Biochemist: The target is a heme-binding protein from Acetobacteraceae: MHTLYHRIDSAMTAIEAHSERYCCCVLNEQGQEILFFRSTEILPCSEGFSRAKAVTAHAFQLDTQTLLTISQITEAIKDTRYCFLAGGLIFPSPTGKTLFIGLSSDKPDSDHKAALAAAQALTSTEILP

The starting minibinder is: SMSKAERKELIKKAKKVLKLINKNIEKVKKQIAETEDPEDRERLEARHKLMIKLRSLILKEIN

Here is the predicted structure of the unmutated complex.
Amino acid sequence: MHTLYHRIDSAMTAIEAHSERYCCCVLNEQGQEILFFRSTEILPCSEGFSRAKAVTAHAFQLDTQTLLTISQITEAIKDTRYCFLAGGLIFPSPTGKTLFIGLSSDKPDSDHKAALAAAQALTSTEILP
Amino acid sequence: SMSKAERKELIKKAKKVLKLINKNIEKVKKQIAETEDPEDRERLEARHKLMIKLRSLILKEIN
């Protein structure tokens, strides 16, 4: 059983504290999508936003809410491949490989916190009951 | 259109981002020095170039 797959239910529970409707994309250090999971109901465009946020965090090696600041100063980084809205996260695991999360929900103001909660759940070493 | 106060606050935030980029540059330089795999090195070198470009773009706008 893959460790990340075992953690998906815990990650969904953690995200649900912030929003019940979401898409979550996870990339590895190489930028390959290793997980994608979602709530049952969310607008279809949220899948694309979650992926774009993860791709953006991976490409620039920064959280998308941090990159939003840069995108507001200069047009030079804008590209249709990227989404600079909050919810893209670079998460260096203390015991594992860095993960790149993209989370898009129906509560955008919580997307960064939800992405962080998902990353913490996915990388937790806590033994589940 | 951005007000003078709004741009001043944005520049303050950008200086914080610059500190993060400088830390990332040092981290990636160390990773390149330590990496033996050619494919990993190529990816890290591209990452380093991107960080340098981001730093330059921010510095251009701050001044």
């Amino acid at each position: 059983m893959h460790t990340l797959y075992h953690r998906i239910d815990s990650a969904m529970t953690a995200i649900e504290a912030h929003s019940e409707r979401y898409c979550c994309c996870v990339l590895n250090e190489q930028g390959q999508e290793i997980l994608f999971f979602r709530s049952t109901e969310i607008l279809p465009c949220s899948e694309g936003f979650s992926r774009a946020k993860a791709v953006t965090a991976h490409a620039f090696q920064l959280d998308t809410q941090t990159l939003l600041t840069i995108s507001q100063i200069t047009e030079a980084i804008k590209d249709t491949r990227y989404c600079f809205l909050a919810g893209g996260l670079i998460f260096p695991s203390p015991t594992g490989k860095t993960l790149f999360i993209g989370l898009s929900s129906d509560k955008p103001d919580s997307d960064h916190k939800a992405a962080l909660a998902a990353a913490q759940a996915l990388t937790s070493t806590e033994i589940l009951p | 259109s951005m007000s003078k106060a709004e741009r001043k606050e944005l520049i303050k935030k950008a200086k914080k981002v610059l500190k993060l980029i400088n830390k990332n540059i040092e981290k990636v330089k160390k990773q390149i020095a330590e990496t033996e795999d050619p494919e990993d090195r190529e990816r890290l070198e591209a990452r380093h170039k991107l960080m340098i470009k981001l730093r330059s773009l921010i510095l251009k706008e701050i001044n």

Structural biologist: All structures and binding outcomes here are computed, not measured.

Biochemist: Is it worth giving the binder arginine in place of Met2, glycine in place of Leu10, glutamine in place of Val17 and glutamate in place of Arg43?

Structural biologist: Probably not; predicted binding falls sharply, and no reliable pose emerges. In the starting design, Leu10 rests against the target's Thr69, Gln72 and Ile73, and Val17 against Thr66, Thr69 and Ile70. Glycine and polar glutamine plausibly strip away that hydrophobic cover.

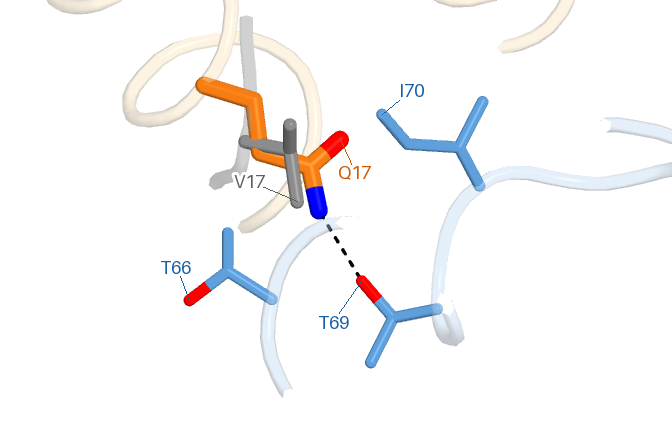
Glutamine in place of Val17 near target Thr66, Thr69 and Ile70, with the old side chain gray, the new orange and the target blue. Only one of the repeated predictions is pictured each time, with dashes for its possible hydrogen bonds; only those that persist from model to model count as bonds in the text.

Biochemist: Is a variant with histidine in place of Arg43, leucine in place of Ile58 and methionine in place of Glu61 predicted to be a stronger binder?

Structural biologist: No, it is predicted to be far weaker. The original residues meet the target's Gln30, Ile70 and Ile73 respectively. Without a credible model of the new complex, I can't single out a mutation.

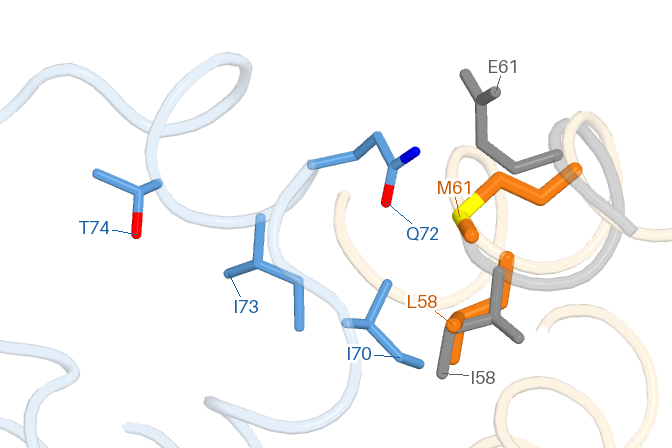
Methionine in place of Glu61 and leucine in place of Ile58, near target Ile70 and Ile73.

Biochemist: How would you classify leucine in place of Asn24, threonine in place of Arg47 and tyrosine in place of Leu50?

Structural biologist: Strongly detrimental to predicted affinity, with the pose uncertain. Leucine cannot keep Asn24's hydrogen bond to the target's Gln61 backbone, threonine may fall short of Gln61 where Arg47 reaches it, and tyrosine may crowd Phe60.

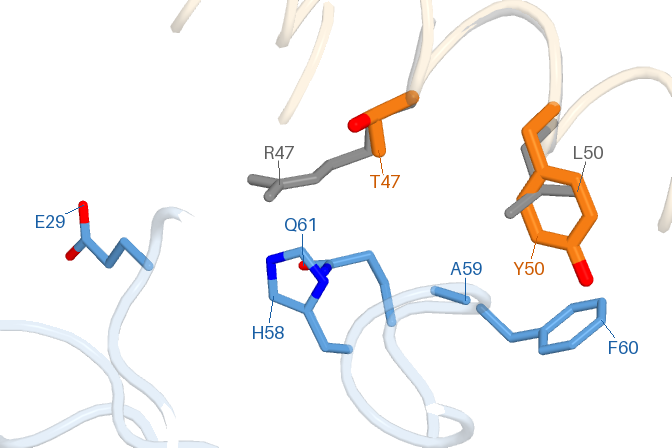
Tyrosine in place of Leu50 and threonine in place of Arg47, overlaid on the earlier pose near target Phe60 and Gln61.

Biochemist: What happens to the bound state with phenylalanine in place of Val17, aspartate in place of Asn24 and phenylalanine in place of Leu50?

Structural biologist: It is greatly destabilised in the prediction, with no dependable placement. Val17 and Leu50 already fit against the target's Ile70 and Phe60, so rings may be the wrong shape there.

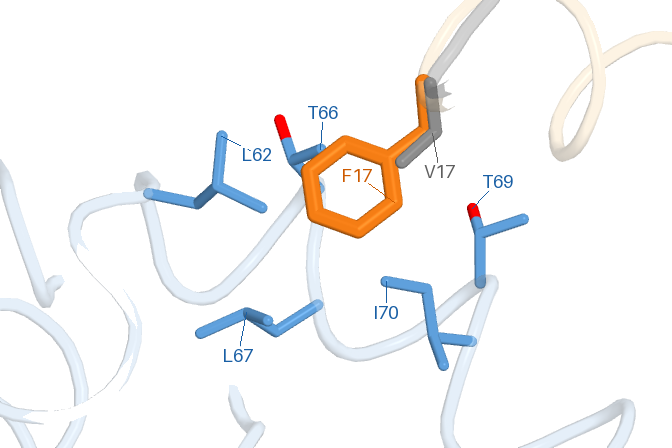
Phenylalanine in place of Val17, overlaid on the earlier pose near target Thr66, Thr69 and Ile70.

Biochemist: Do serine in place of Lys13, tyrosine in place of Leu50 and lysine in place of Glu61 weaken the modelled interaction?

Structural biologist: Yes, greatly, in the model. Ser13 sits closer against the target's Thr69, Lys61 still meets Ile73, and Tyr50 keeps Phe60 while adding a hydrogen bond to Arg81. The binder's Val17 loses target Thr66, but these contacts hardly explain such a drop.

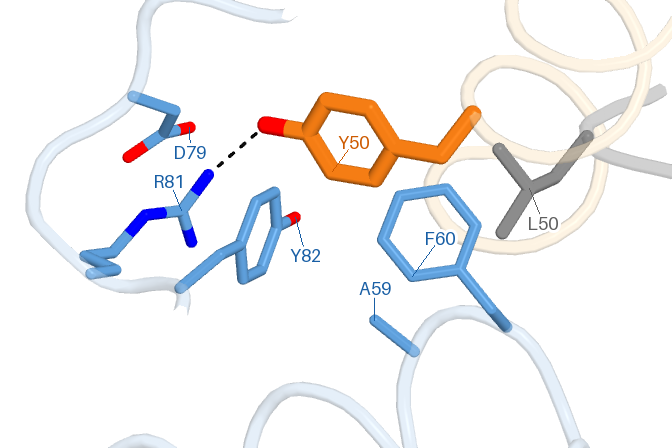
Tyrosine in place of Leu50, near target Phe60 and Arg81.

Biochemist: Is the target predicted to be bound less tightly with arginine in place of Leu20, tryptophan in place of Arg43, isoleucine in place of Leu54 and tyrosine in place of Leu57?

Structural biologist: Yes, far less tightly by prediction, and the docking is unresolved. The three leucines cover the target's Leu62, Phe60 and Ala76 respectively. Reshaping them together may spoil the hydrophobic fit.

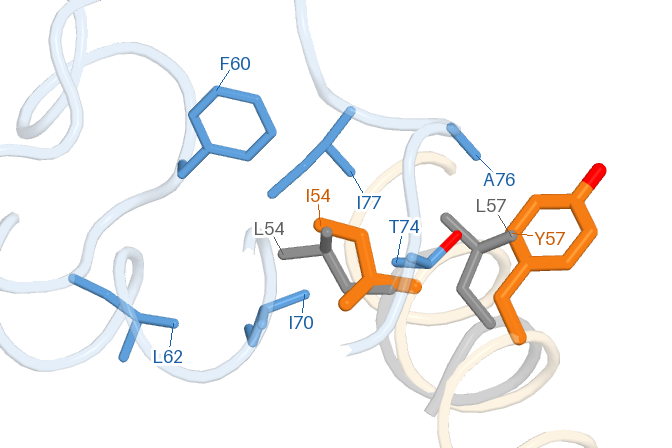
Isoleucine in place of Leu54 and tyrosine in place of Leu57, overlaid on the earlier pose near target Phe60 and Ala76.

Biochemist: Are isoleucine in place of Asn24, arginine in place of Lys27 and methionine in place of Arg43 worth having?

Structural biologist: Probably, yes. A gain in binding is predicted, and this variant replaces the starting design as the incumbent. Ile24 trades a backbone hydrogen bond for packing against the target's Gln61 and Leu62. Arg27 hydrogen-bonds to Gln61, where lysine has no lasting contact, and Met43 keeps Gln30. The binder's Met51 loses target Gln61, but added hydrophobic cover and the new bond may outweigh that.

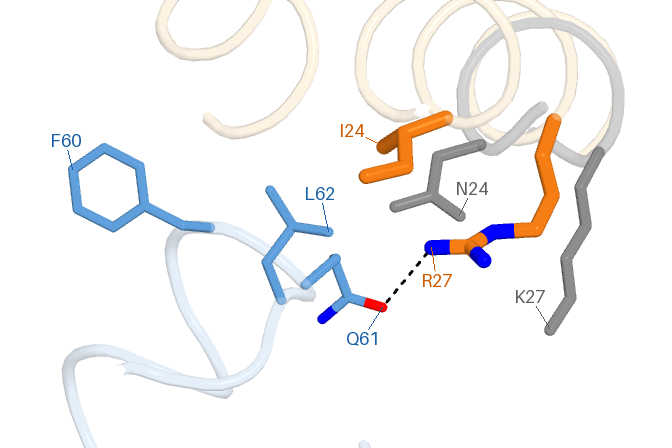
Isoleucine in place of Asn24 and arginine in place of Lys27, near target Gln61 and Leu62.

Biochemist: Are methionine in place of Leu10, isoleucine in place of Val17, isoleucine in place of Leu54 and arginine in place of Glu61 expected to make a stronger binder?

Structural biologist: No, a much weaker one than the incumbent is predicted, with no trustworthy pose. Val17 lies against the target's Thr66 and Ile70, and Leu54 against Phe60 and Ile77. The mutations there stay hydrophobic, so shape may matter too.

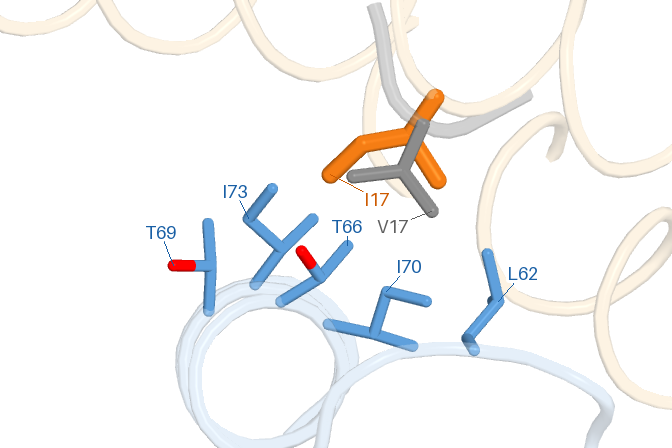
Isoleucine in place of Val17, near target Thr66 and Ile70.

Biochemist: Enhancing, neutral or detrimental: lysine in place of Leu20, methionine in place of Leu50, methionine in place of Ile58 and serine in place of Glu61?

Structural biologist: Severely detrimental, as computed. Positions 20, 58 and 61 keep their partners, but Met50 holds only the target's Phe60, giving up Ala59. The binder's Leu54 loses Phe60, while its Leu57 gains target Ile77. Poorer packing around Phe60 is a plausible cause.

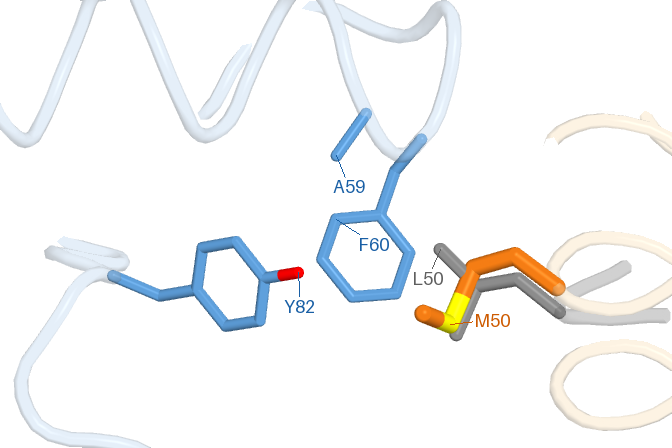
Methionine in place of Leu50, near target Ala59 and Phe60.

Biochemist: How does the bound state respond to isoleucine in place of Leu10, valine in place of Ala14, phenylalanine in place of Leu50 and tryptophan in place of Ile58?

Structural biologist: It is heavily destabilised in the model, and no convincing pose remains. Three of these mutations add bulk, facing the target's Phe60 or Ile70, so crowding seems likely.

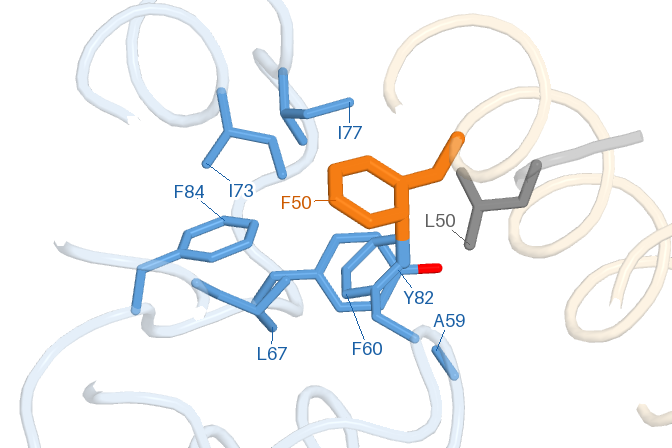
Phenylalanine in place of Leu50, near target Ala59, Phe60 and Tyr82.

Biochemist: Is the computed interaction weakened by valine in place of Lys13, arginine in place of Lys53 and glutamate in place of Leu57?

Structural biologist: Yes, a large weakening is expected. Val13 only grazes the target, and Arg53 loses lysine's faint touch on target Ala76. Glu57 still meets Ala76, but a charge probably suits that methyl group poorly. The binder's Leu10 and Val17 also lose target Gln72 and Thr66 respectively.

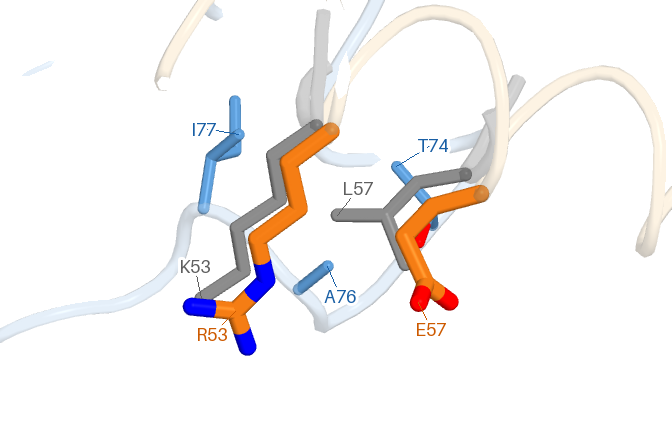
Glutamate in place of Leu57 and arginine in place of Lys53, near target Ala76 and Ile77.

Biochemist: Is the target expected to be held less tightly with phenylalanine in place of Leu50, aspartate in place of Leu54 and alanine in place of Leu57?

Structural biologist: Yes, predicted binding is far looser, with no settled pose. Aspartate would put a charge against the target's hydrophobic Phe60 and Ile77, and alanine would offer Ala76 less cover.

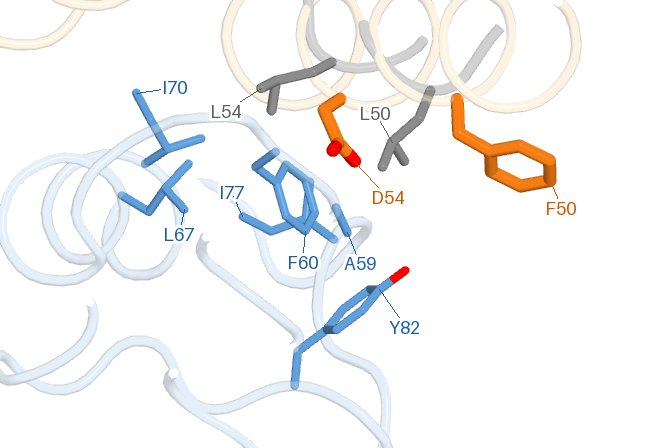
Aspartate in place of Leu54 and phenylalanine in place of Leu50, overlaid on the earlier pose near target Phe60 and Ile77.

Biochemist: What about glutamine in place of Arg7, valine in place of Lys13, methionine in place of Leu50 and alanine in place of Leu54? Worth it?

Structural biologist: Probably not; predicted binding drops steeply and the placement is unreliable. Arg7 and Lys13 only brush the target, so I suspect the loss of both leucines from its Phe60.

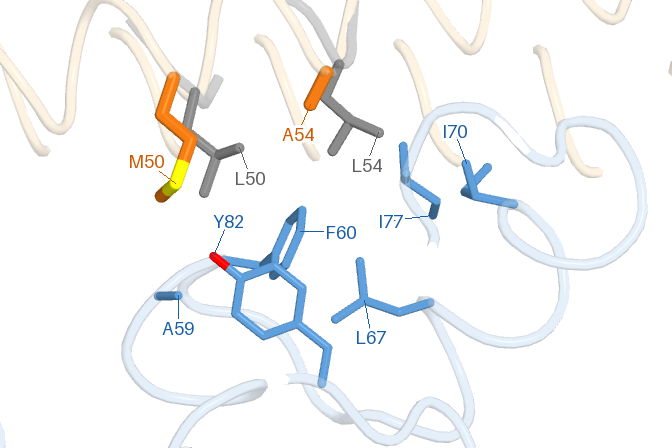
Methionine in place of Leu50 and alanine in place of Leu54, overlaid on the earlier pose near target Phe60 and Ile77.

Biochemist: Is predicted binding stronger with aspartate in place of Leu10, histidine in place of Arg27 and tryptophan in place of Met51?

Structural biologist: No, it is computed to be much weaker, without a believable pose. Aspartate brings charge beside the target's Ile73, histidine may not reach Gln61 as arginine does, and tryptophan could crowd Phe60.

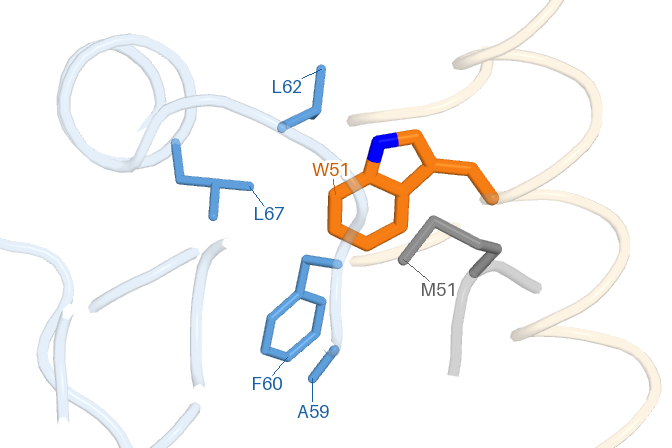
Tryptophan in place of Met51, near target Phe60 and Leu62.

Biochemist: How do you classify phenylalanine in place of Leu10, leucine in place of Asp40 and methionine in place of Glu61?

Structural biologist: Enhancing, by prediction, so this becomes the incumbent. Phe10 adds the target's Ile70 to Gln72 and Ile73. Met61 gives Ile73 an uncharged partner, which may help, while Leu40 loses aspartate's slight contact with Gln30. Elsewhere, the binder's Met43, Arg47 and Ile58 gain target His58, a backbone hydrogen bond to Ala59, and Ile73 respectively, though its Val17 loses target Thr66. The credit can't be divided.

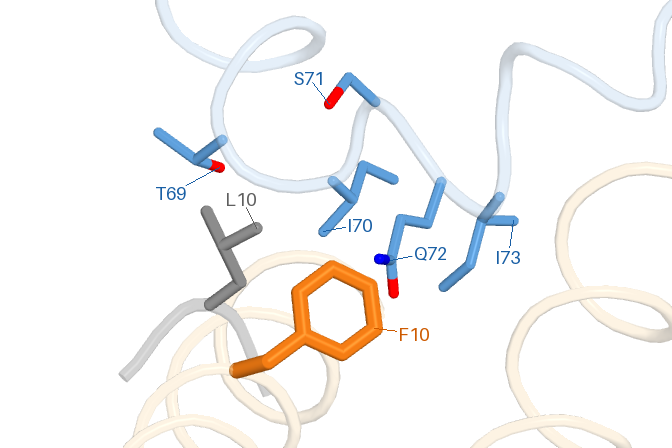
Phenylalanine in place of Leu10, near target Ile70, Gln72 and Ile73.

Biochemist: How is the bound state affected by leucine in place of Met2, leucine in place of Val17, methionine in place of Arg47 and phenylalanine in place of Met61?

Structural biologist: The model has it greatly destabilised, with the pose in doubt. Arg47 hydrogen-bonds to the target's His58 and to the backbone of His58 and Ala59, which methionine cannot reproduce. Leucine may also fit target Ile70 worse than Val17 does.

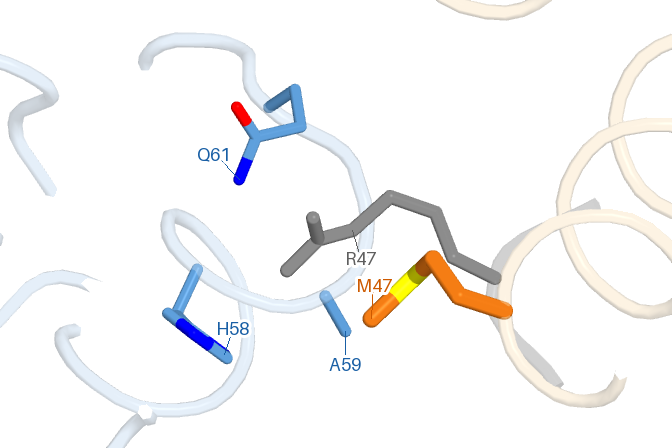
Methionine in place of Arg47, overlaid on the earlier pose near target His58, Ala59 and Gln61.

Biochemist: Do leucine in place of Phe10, lysine in place of Leu20, asparagine in place of Ile24 and phenylalanine in place of Met61 weaken the modelled interaction?

Structural biologist: No, the predicted interaction is essentially unaffected, and the incumbent stays. Positions 10, 20 and 61 keep their partners, while Asn24 swaps packing for hydrogen bonds to the target's Phe60 and Gln61 backbone. Contacts gained and lost along the binder's second helix may roughly cancel.

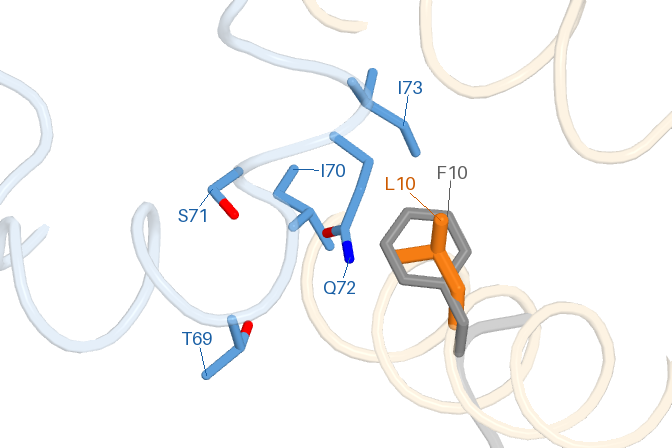
Leucine in place of Phe10, near target Ile70, Gln72 and Ile73.

Biochemist: Is the target predicted to be bound less tightly with isoleucine in place of Phe10, lysine in place of Arg27 and glutamine in place of Met43?

Structural biologist: No, about equally tightly in the prediction, so the incumbent stands. Ile10 keeps only the target's Gln72, and Lys27 drops the bond to Gln61. Gln43 exchanges packing on Gln30 and His58 for a hydrogen bond to the Gln30 backbone, which might compensate.

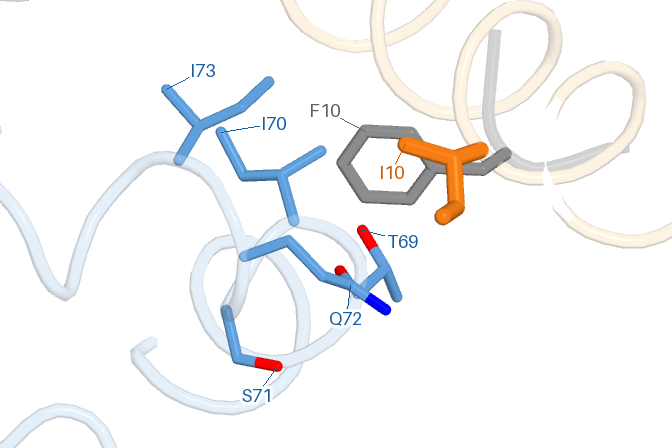
Isoleucine in place of Phe10, near target Ile70, Gln72 and Ile73.

Biochemist: Is it worth having leucine in place of Phe10, lysine in place of Leu20, aspartate in place of Glu42 and lysine in place of Ile52?

Structural biologist: Probably, yes; predicted binding improves, making this the incumbent. Leu10 keeps the target's Ile70, Gln72 and Ile73, and Lys20 still rests on Leu62, presumably through its aliphatic stem. Positions 42 and 52 have no stable target contact before or after. The binder's Leu57 gains target Ile77, but it also does so in variants that don't improve, so the contacts leave the gain unexplained.

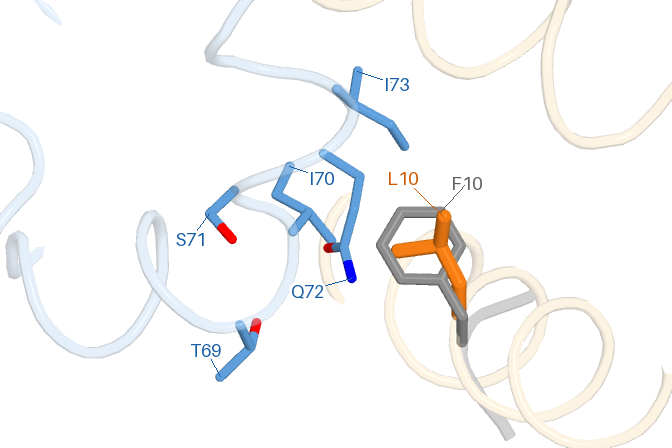
Leucine in place of Phe10, near target Ile70, Gln72 and Ile73.

Biochemist: Which design is best overall?

Structural biologist: That last variant, with a confidently modelled interface and predicted binding far better than the start: SMSKAERKELIKKAKKVLKKINKIIERVKKQIAETEDPELRDMLEARHKLMKKLRSLILKMIN

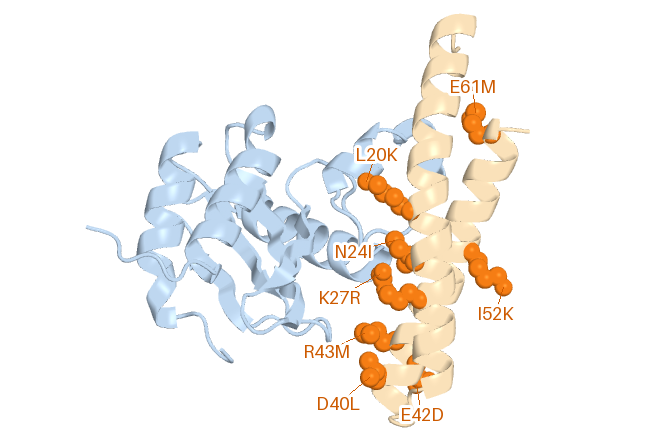
The final complex, with the target pale blue, the binder pale orange and side chains that differ from the start as orange spheres.

Biochemist: So what does this target want from a binder?

Structural biologist: The predictions favor a closely fitted aliphatic face. The binder's Leu50, Met51 and Leu54 cover the target's Phe60, Val17 and Ile58 meet its Ile70, and Leu57 meets its Ala76 and Ile77. Every variant altering these binder positions fares far worse, though always with other mutations present, so avoid rings, charges, truncations and even modest reshaping there.

Around the target's Ile73, the predictions favor leucine or phenylalanine at binder position 10 and an uncharged residue such as methionine at 61. At the polar edge they favor keeping Arg47 for its hydrogen bonds to target His58 and Ala59. The binder's Lys20, Ile24, Arg27 and Met43 complete the interface against the target's Leu62, Gln61 and Gln30, and these positions appear more tolerant of change.